# Recognizing a mixed polar and apolar surface on a streptococcal phosphoglycerate mutase

A surface that mixes aromatic and aliphatic side chains with amides and hydroxyls poses a double problem: a binder must cover the hydrocarbon while giving partners to the polar groups it takes away from water. Here that surface belongs to a Streptococcus phosphoglycerate mutase, possibly just one domain of it, and the binder is a 124-residue nanobody. Nothing is measured in the laboratory; every structure and outcome comes from a prediction.

Target sequence: MHINNKVWFIRFEPNFQGDKKTILYNKSSGELYEVSEIYFHFLESIRNKKSCQDALKQRYNTENIDIEKIIQQIKGNLLNLGVILND

Starting nanobody: QVQLVESGGGLVQPGGSLRLSCAASGFTFSKWFMNWVRQPPGKGLEWVSGISGDGNTTVYADSVEGRFTIIRDNDKKMVYLQMTSLKTEDTAVYYCAKDPLVSISSSGSGGGHEGQGTQVTVSS

Co-folded model of the target and the binder:
């Protein structure tokens, strides 16, 4: 998987009106999405070629949660938007 | 503005059934995975189930698999949770959510639940 940087701009806002937000901006269509911080951490793991599971476990208490199911949800949303592409 | 409105909760006996509904507005509903999460009395939020935007992939927490079914209707912008074989430990306020962060963070910032929730009480 890789990030579609030619079409999408991704920006993390650590204190946007009191919230941590990830901005997904489609430079071609002008569509803009505000999503939570977890999307940024997922996208950074792809950019840095690191395990997303390890990156999220480092940041969140995941002992009572099937983190892989959460990761597949984020991946599915980003693939559906075209923010990430399969290699 | 994202709005999620839950309904269909109530009081049922163990072994009973309920169907929860979630009406969504303010976003392109069919593009997003949707989730049910719940908050048992005196506890934090726990993830229950999720469904992909096209409805073809469903996932469940181990504690509810085989008993609960998540369903979506993209034309009506609705998500449902069909609950059967209810147990007392299923007692909680149930919320639908677009963002999975609500299930792994207790902070109220970003990705939190948007609605008031619907109360499910399972008691004999």
């Amino acid at each position: 998987m890789h990030i579609n940087n030619k079409v999408w701009f991704i920006r993390f806002e650590p204190n946007f009106q009191g919230d941590k937000k990830t901005i997904l901006y489609n430079k071609s269509s002008g569509e803009l999405y505000e999503v939570s911080e977890i999307y940024f951490h997922f996208l950074e793991s792809i950019r840095n070629k690191k395990s997303c599971q390890d990156a999220l476990k480092q940041r969140y208490n995941t002992e009572n949660i099937d983190i892989e199911k959460i990761i597949q949800q984020i991946k599915g949303n980003l693939l559906n938007l075209g923010v990430i592409l399969n290699d | 503005q994202v709005q999620l409105v839950e309904s269909g909760g109530g009081l049922v006996q163990p072994g009973g059934s309920l169907r929860l509904s979630c009406a969504a507005s303010g976003f392109t509903f069919s593009k997003w995975f949707m989730n049910w999460v719940r908050q048992p009395p005196g506890k934090g939020l726990e993830w229950v189930s999720g469904i992909s935007g096209d409805g073809n992939t469903t996932v469940y927490a181990d504690s509810v698999e085989g008993r609960f079914t998540i369903i979506r209707d993209n034309d009506k912008k609705m998500v449902y949770l069909q609950m059967t074989s209810l147990k007392t430990e299923d007692t909680a306020v149930y919320y639908c959510a677009k963002d999975p962060l609500v299930s792994i963070s207790s902070s109220g910032s970003g990705g939190g639940h948007e609605g008031q929730g619907t109360q499910v009480t399972v008691s004999s």

Numbering is sequential along each chain and follows no antibody scheme. Residues belong to the binder unless marked as the target's.

In the starting model, K31, W32 and F33 of the first binding loop meet a strand bearing target Y33 and V35 and a helix bearing target Q73, N77, N80 and L81. In the third loop, D99 hydrogen-bonds to target S36, while P100, L101 and I104 cover an apolar patch including target Y60, I65, I70 and I74. Each design is made from, and compared with, the best design so far.

## The aromatic pair and the third loop

Design 1 combines F33R, I104V, S109G and G110Y. F33 lies against target Q73 and makes a backbone hydrogen bond to target N77, I104 touches target Y60 and I65, and S109 and G110 graze target D19. The calculation disfavors the set. No reliable pose emerges, though the loss of apolar surface at 33 and 104 is a plausible cause.

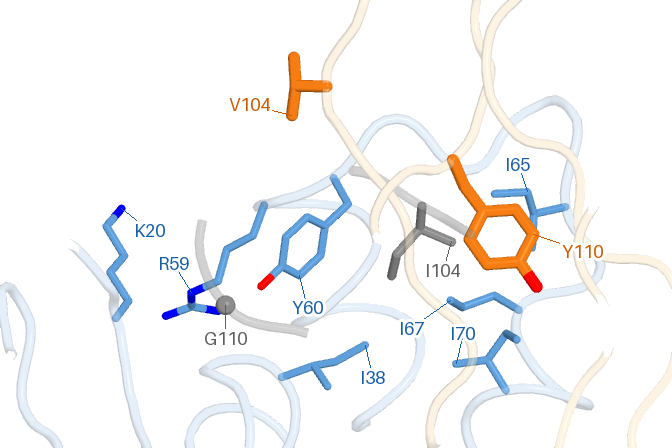
I104V and G110Y are laid onto the earlier pose near target Y60, I65 and K20, with old side chains gray, new ones orange and target residues blue. Each close-up shows one of several predicted models, with close polar atoms joined by dashes; the discussion ignores those that don't recur across predictions.

Design 2 exchanges neighboring rings through W32F and F33W. W32 rests on target Y33, V35, N77 and L81, and F33 on target Q73. The modelled interaction gets stronger, and both edits are carried forward. In a shifted pose, F32 keeps the same partners, W33 extends to target Q72, and framework residues E46 and W47 reach target N64. The smaller ring may suffice at 32 while the larger covers more helix at 33, but neither edit is isolated.

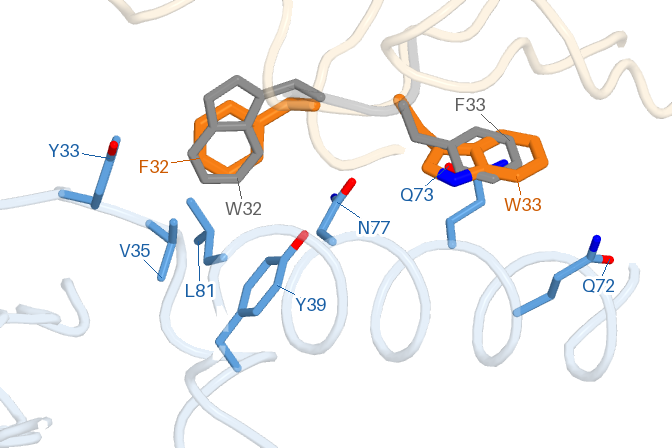
W32F and F33W are shown with target Y33, Q72, Q73, N77 and L81.

Design 3 makes F32W, W33F, P100F and S103L. The rings hold the contacts just described, P100 touches target I65 and I70, and S103 has no steady partner. This design scores far below the best design so far and cannot be placed with confidence. Reversing the rings and replacing a proline that restrains the loop could both contribute.

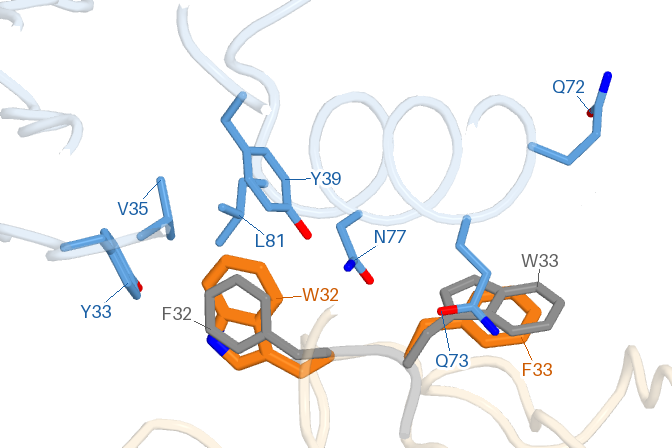
F32W and W33F appear beside target Y33, V35, Q73 and N77.

Design 4 introduces K31P, K98F, V102Y and I104D. K31 makes a backbone hydrogen bond to target N80 and touches target L81, K98 bonds to the backbone of target E34, and V102 and I104 meet target I38 and I65, respectively. The combination is computed to be very unfavorable, and its pose is uncertain. Proline may distort the first loop, and aspartate is costly to bury against hydrocarbon.

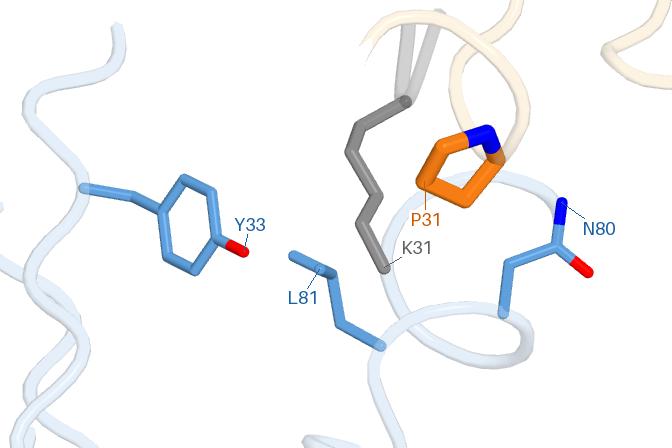
K31P is shown with target Y33, N80 and L81.

Design 5 carries W33F, T57S, D99I and P100F. W33 covers target Q72 and Q73, T57 brushes target Q72, D99 hydrogen-bonds to target S36, and P100 meets target I65 and I70. The modelled interaction gets much weaker, leaving no dependable contacts to inspect. Isoleucine cannot reproduce the aspartate's side-chain hydrogen bond, one of several possible costs.

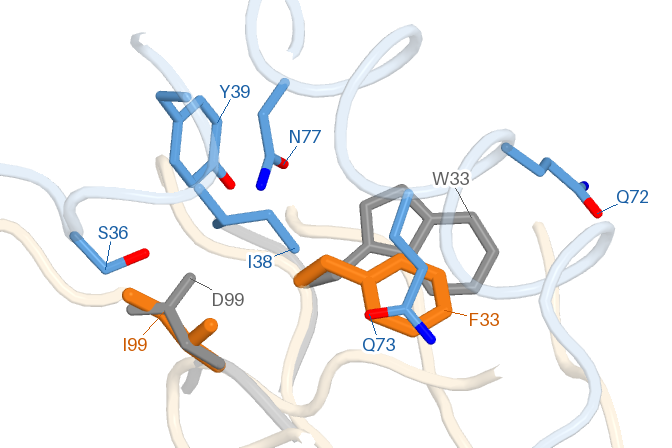
W33F and D99I are laid onto the earlier pose beside target S36, Q72 and Q73.

## Along the target helix

Design 6 makes D54N, T57K and S103L. Neither D54 nor S103 has a steady partner, and T57 only skims target Q72. The calculation favors this design, which becomes the best so far. The pose shifts: L103 settles on target I70, T28 bonds to target Y33, and K31 gains contacts with target N80, while the contacts with target N64 and between F32 and target V35 lapse. N54 and K57 remain peripheral, so added apolar contact at 103 is the likeliest explanation, although an unproven one.

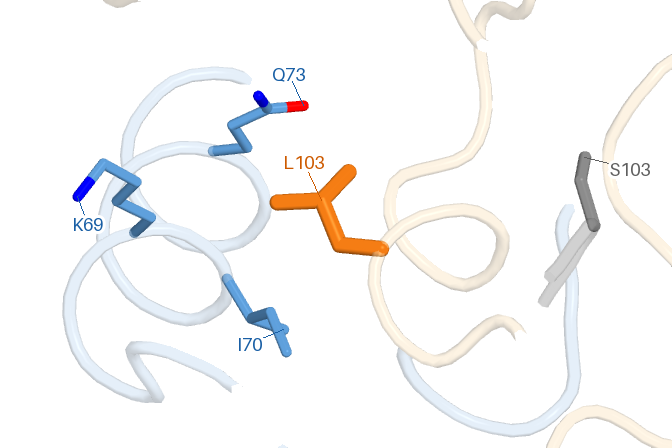
S103L is shown near target K69, I70 and Q73, with the old binder laid onto the new pose.

Design 7 pairs W33T with I104R. W33 lies along target Q72 and Q73, and I104 now touches target Y60, I65 and I70. The pair is strongly disfavored by the calculation, which settles on no clear pose. Threonine probably covers too little helix, and arginine brings charge to an apolar patch.

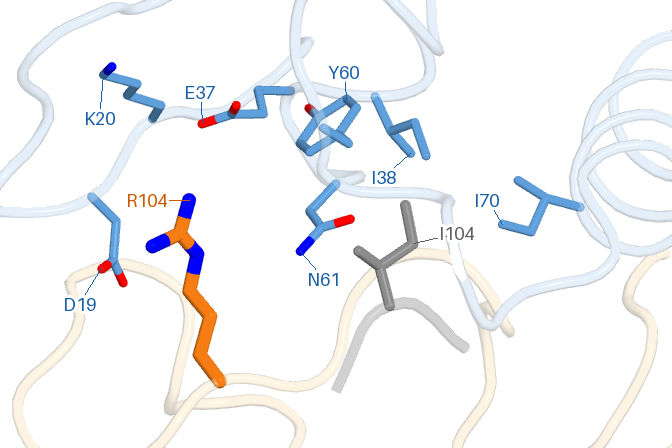
I104R is laid onto the earlier pose near target I38, Y60 and I70.

Design 8 combines F32W, W33F, N54D and K57I. F32 touches target Y33, N77 and L81, W33 covers target Q72 and Q73, K57 grazes target Q72, and N54 has no lasting contact. The result scores below the best design so far. W32 adds target V35, but F33 and I57 lose target Q72, and the recent gains at T28 and K31 disappear. Together with design 2, this suggests that the larger ring is better placed at 33.

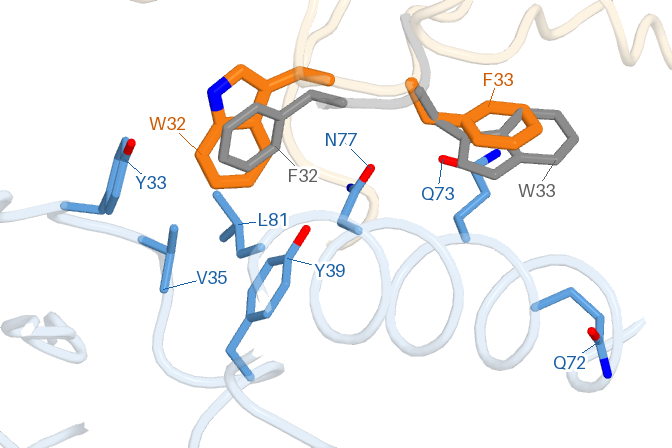
F32W and W33F are drawn with target V35, Q72, Q73 and L81.

Design 9 makes K57S and G112D, replacing a lysine that brushes target Q72 and a glycine with no steady partner. The modelled interaction is essentially unchanged, and the edits are not kept. Neither new residue engages the target. The same T28 and K31 contacts vanish as in design 8, suggesting that they, and the lysine at 57, matter little.

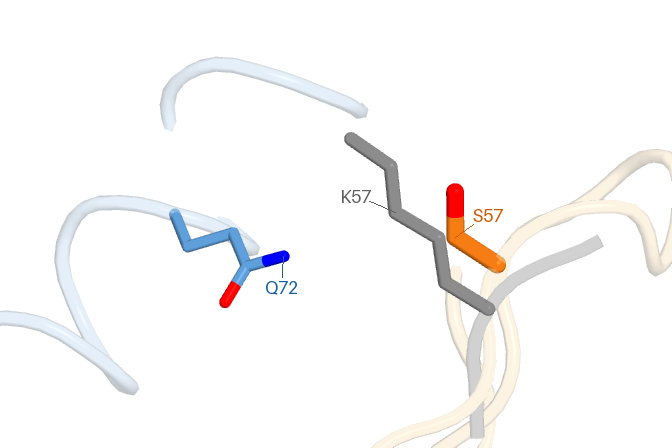
K57S is shown beside target Q72.

## The apolar patch under the third loop

Design 10 introduces K31E and I104F. K31 engages target N80 and L81, while I104 sits against target Y60, I65 and I70. The pair is computed to be highly unfavorable. Yet E31 retains both partners and F104 adds target I38; elsewhere, P100 trades target Y39 for target I70. These contacts do not explain so large an effect, though charge reversal or ring bulk might.

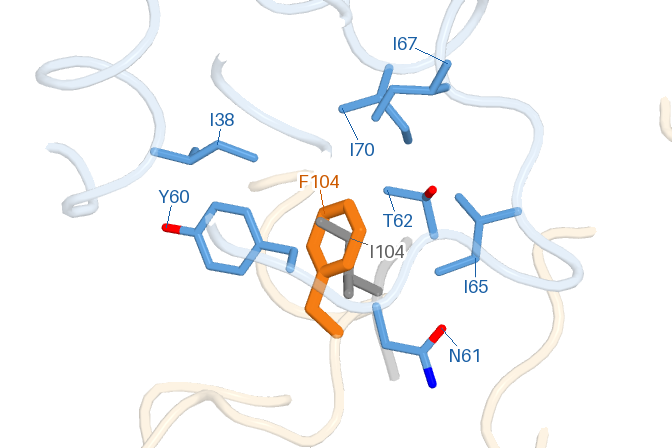
I104F is shown among target I38, Y60, I65 and I70.

Design 11 makes F32W, W33F and P100I. The rings span the target strand and helix as before, and P100 touches target Y39, Q73 and I74. The modelled interaction becomes far weaker, with no trustworthy pose. Design 8 has the same ring reversal but keeps a pose and loses less, which points to an added cost of replacing proline.

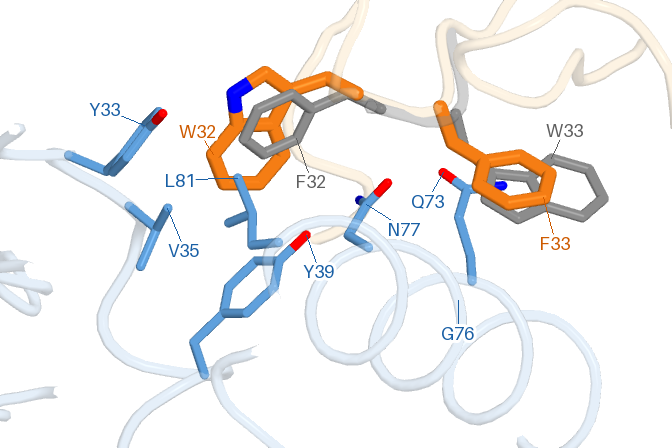
F32W and W33F appear with target Y33, Q73, G76 and N77.

Design 12 carries V102F, I104L, G108S and G112S. Of the old residues, only I104 has steady partners, target Y60, I65 and I70. This design scores far above the best design so far, and all its edits are carried forward. L104 touches target Y60 and I70, while the other new residues make no steady contact. The contacts do not account for the gain; a better leucine fit or altered loop preferences are possibilities.

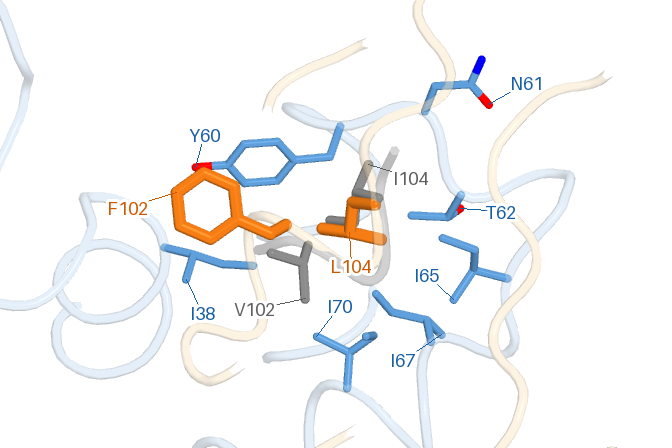
I104L and V102F are shown with target I38, Y60, I65 and I70.

Design 13 pairs P100F with L104I. P100 rests against target Y39, I70 and I74, and L104 against target Y60 and I70. The calculation strongly disfavors the pair. In a shifted pose, F100 retains only target Y39, I104 makes a backbone-to-backbone hydrogen bond with target N61, and D99 loses its bond to the backbone of target S36. Since isoleucine at 104 covers the patch in earlier designs, the bulky ring at 100 is the likelier source of displacement.

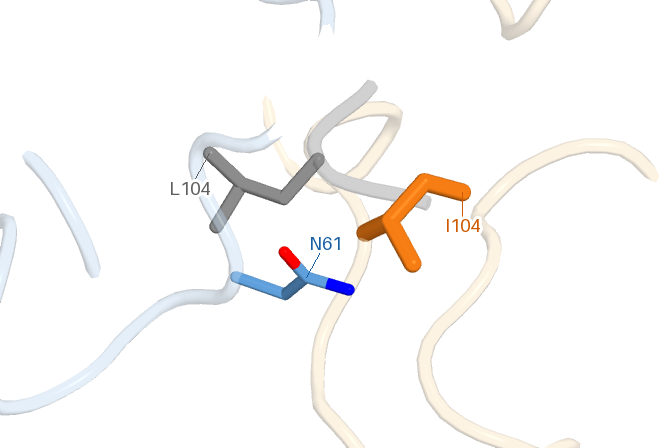
L104I is shown near target N61, with the old binder laid onto the new pose.

## The target strand and its neighbors

Design 14 makes K31V, F32S, W33L and P100V. The old first-loop residues cover target Y33, Q73, N77, N80 and L81, and P100 meets target Y39, I70 and I74. The set is computed to be very unfavorable and yields no reliable placement. Removing both rings probably sacrifices much buried surface, though the other edits may share the cost.

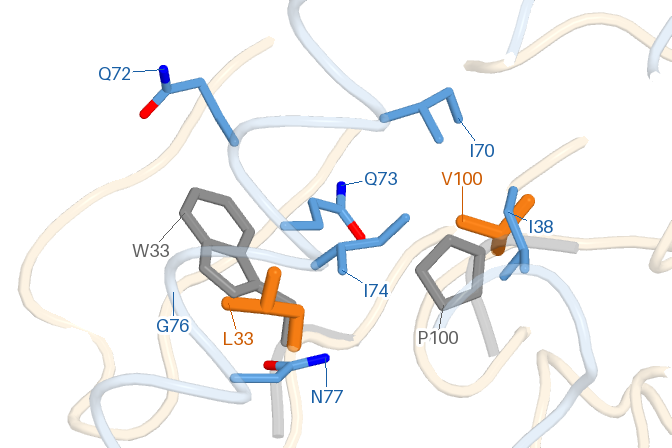
W33L and P100V are laid onto the earlier pose near target I70, Q73, I74 and N77.

Design 15 combines F32H and L103V. F32 lies against target Y33, N77 and L81, and L103 against target I70. The modelled interaction weakens sharply, and the pose is unresolved. Histidine is more polar than phenylalanine and valine shorter than leucine, so either could spoil apolar contact.

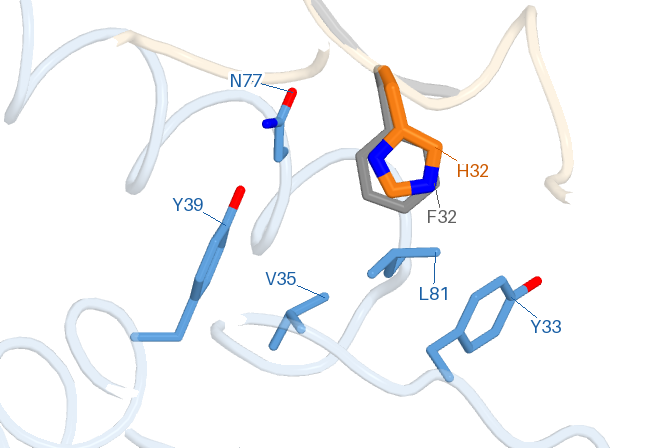
F32H is laid onto the earlier pose beside target Y33, N77 and L81.

Design 16 introduces T28Y and D99H. T28 grazes target Y33, while D99 hydrogen-bonds to both the side chain and backbone of target S36. It scores far below the best design so far, without a credible pose. Histidine probably cannot match a carboxylate in accepting both bonds, although the larger residue at 28 may also interfere.

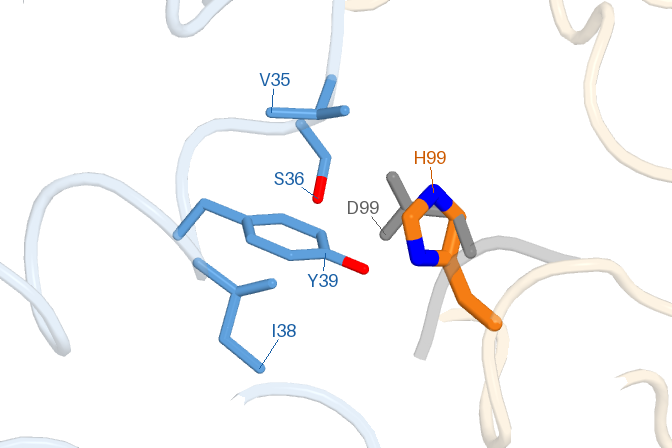
D99H is laid onto the earlier pose near target V35, S36, I38 and Y39.

## The interface as a whole

Design 12 is the overall best, computed to be far more favorable than the start. It carries W32F, F33W, D54N, T57K, V102F, S103L, I104L, G108S and G112S.

Final nanobody: QVQLVESGGGLVQPGGSLRLSCAASGFTFSKFWMNWVRQPPGKGLEWVSGISGNGNKTVYADSVEGRFTIIRDNDKKMVYLQMTSLKTEDTAVYYCAKDPLFLLSSSSSGGSHEGQGTQVTVSS

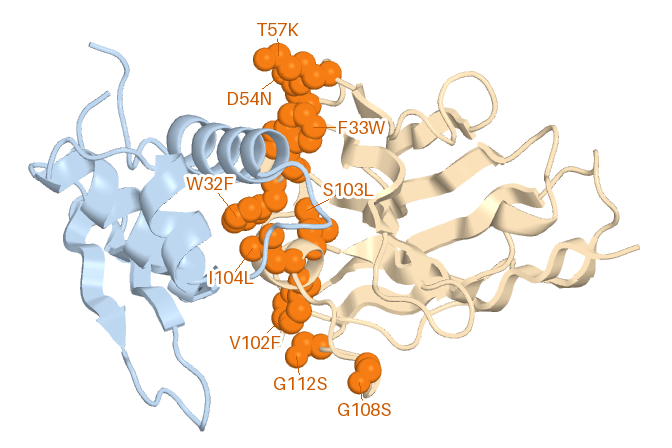
The final complex is shown with the target pale blue, the binder pale orange and side chains that differ from the start as orange spheres.

In the first loop, the predictions favor phenylalanine at 32 against target Y33, N77 and L81, and tryptophan at 33 along target Q73, with backbone hydrogen bonds from 31 and 33 to target N80 and N77. In the third loop, they favor aspartate at 99 for target S36, compact proline at 100 against target Y39, I70 and I74, and leucines at 103 and 104 over target I70 and Y60. N35, W47 and L101 also contact the target but are untested, while 57 and 112 appear tolerant.

The predictions disfavor designs that reverse or remove the aromatic pair, replace K31, D99 or P100, or put a charge or an aromatic ring at 104. Because every design changes several residues, each of these preferences is an inference from combinations.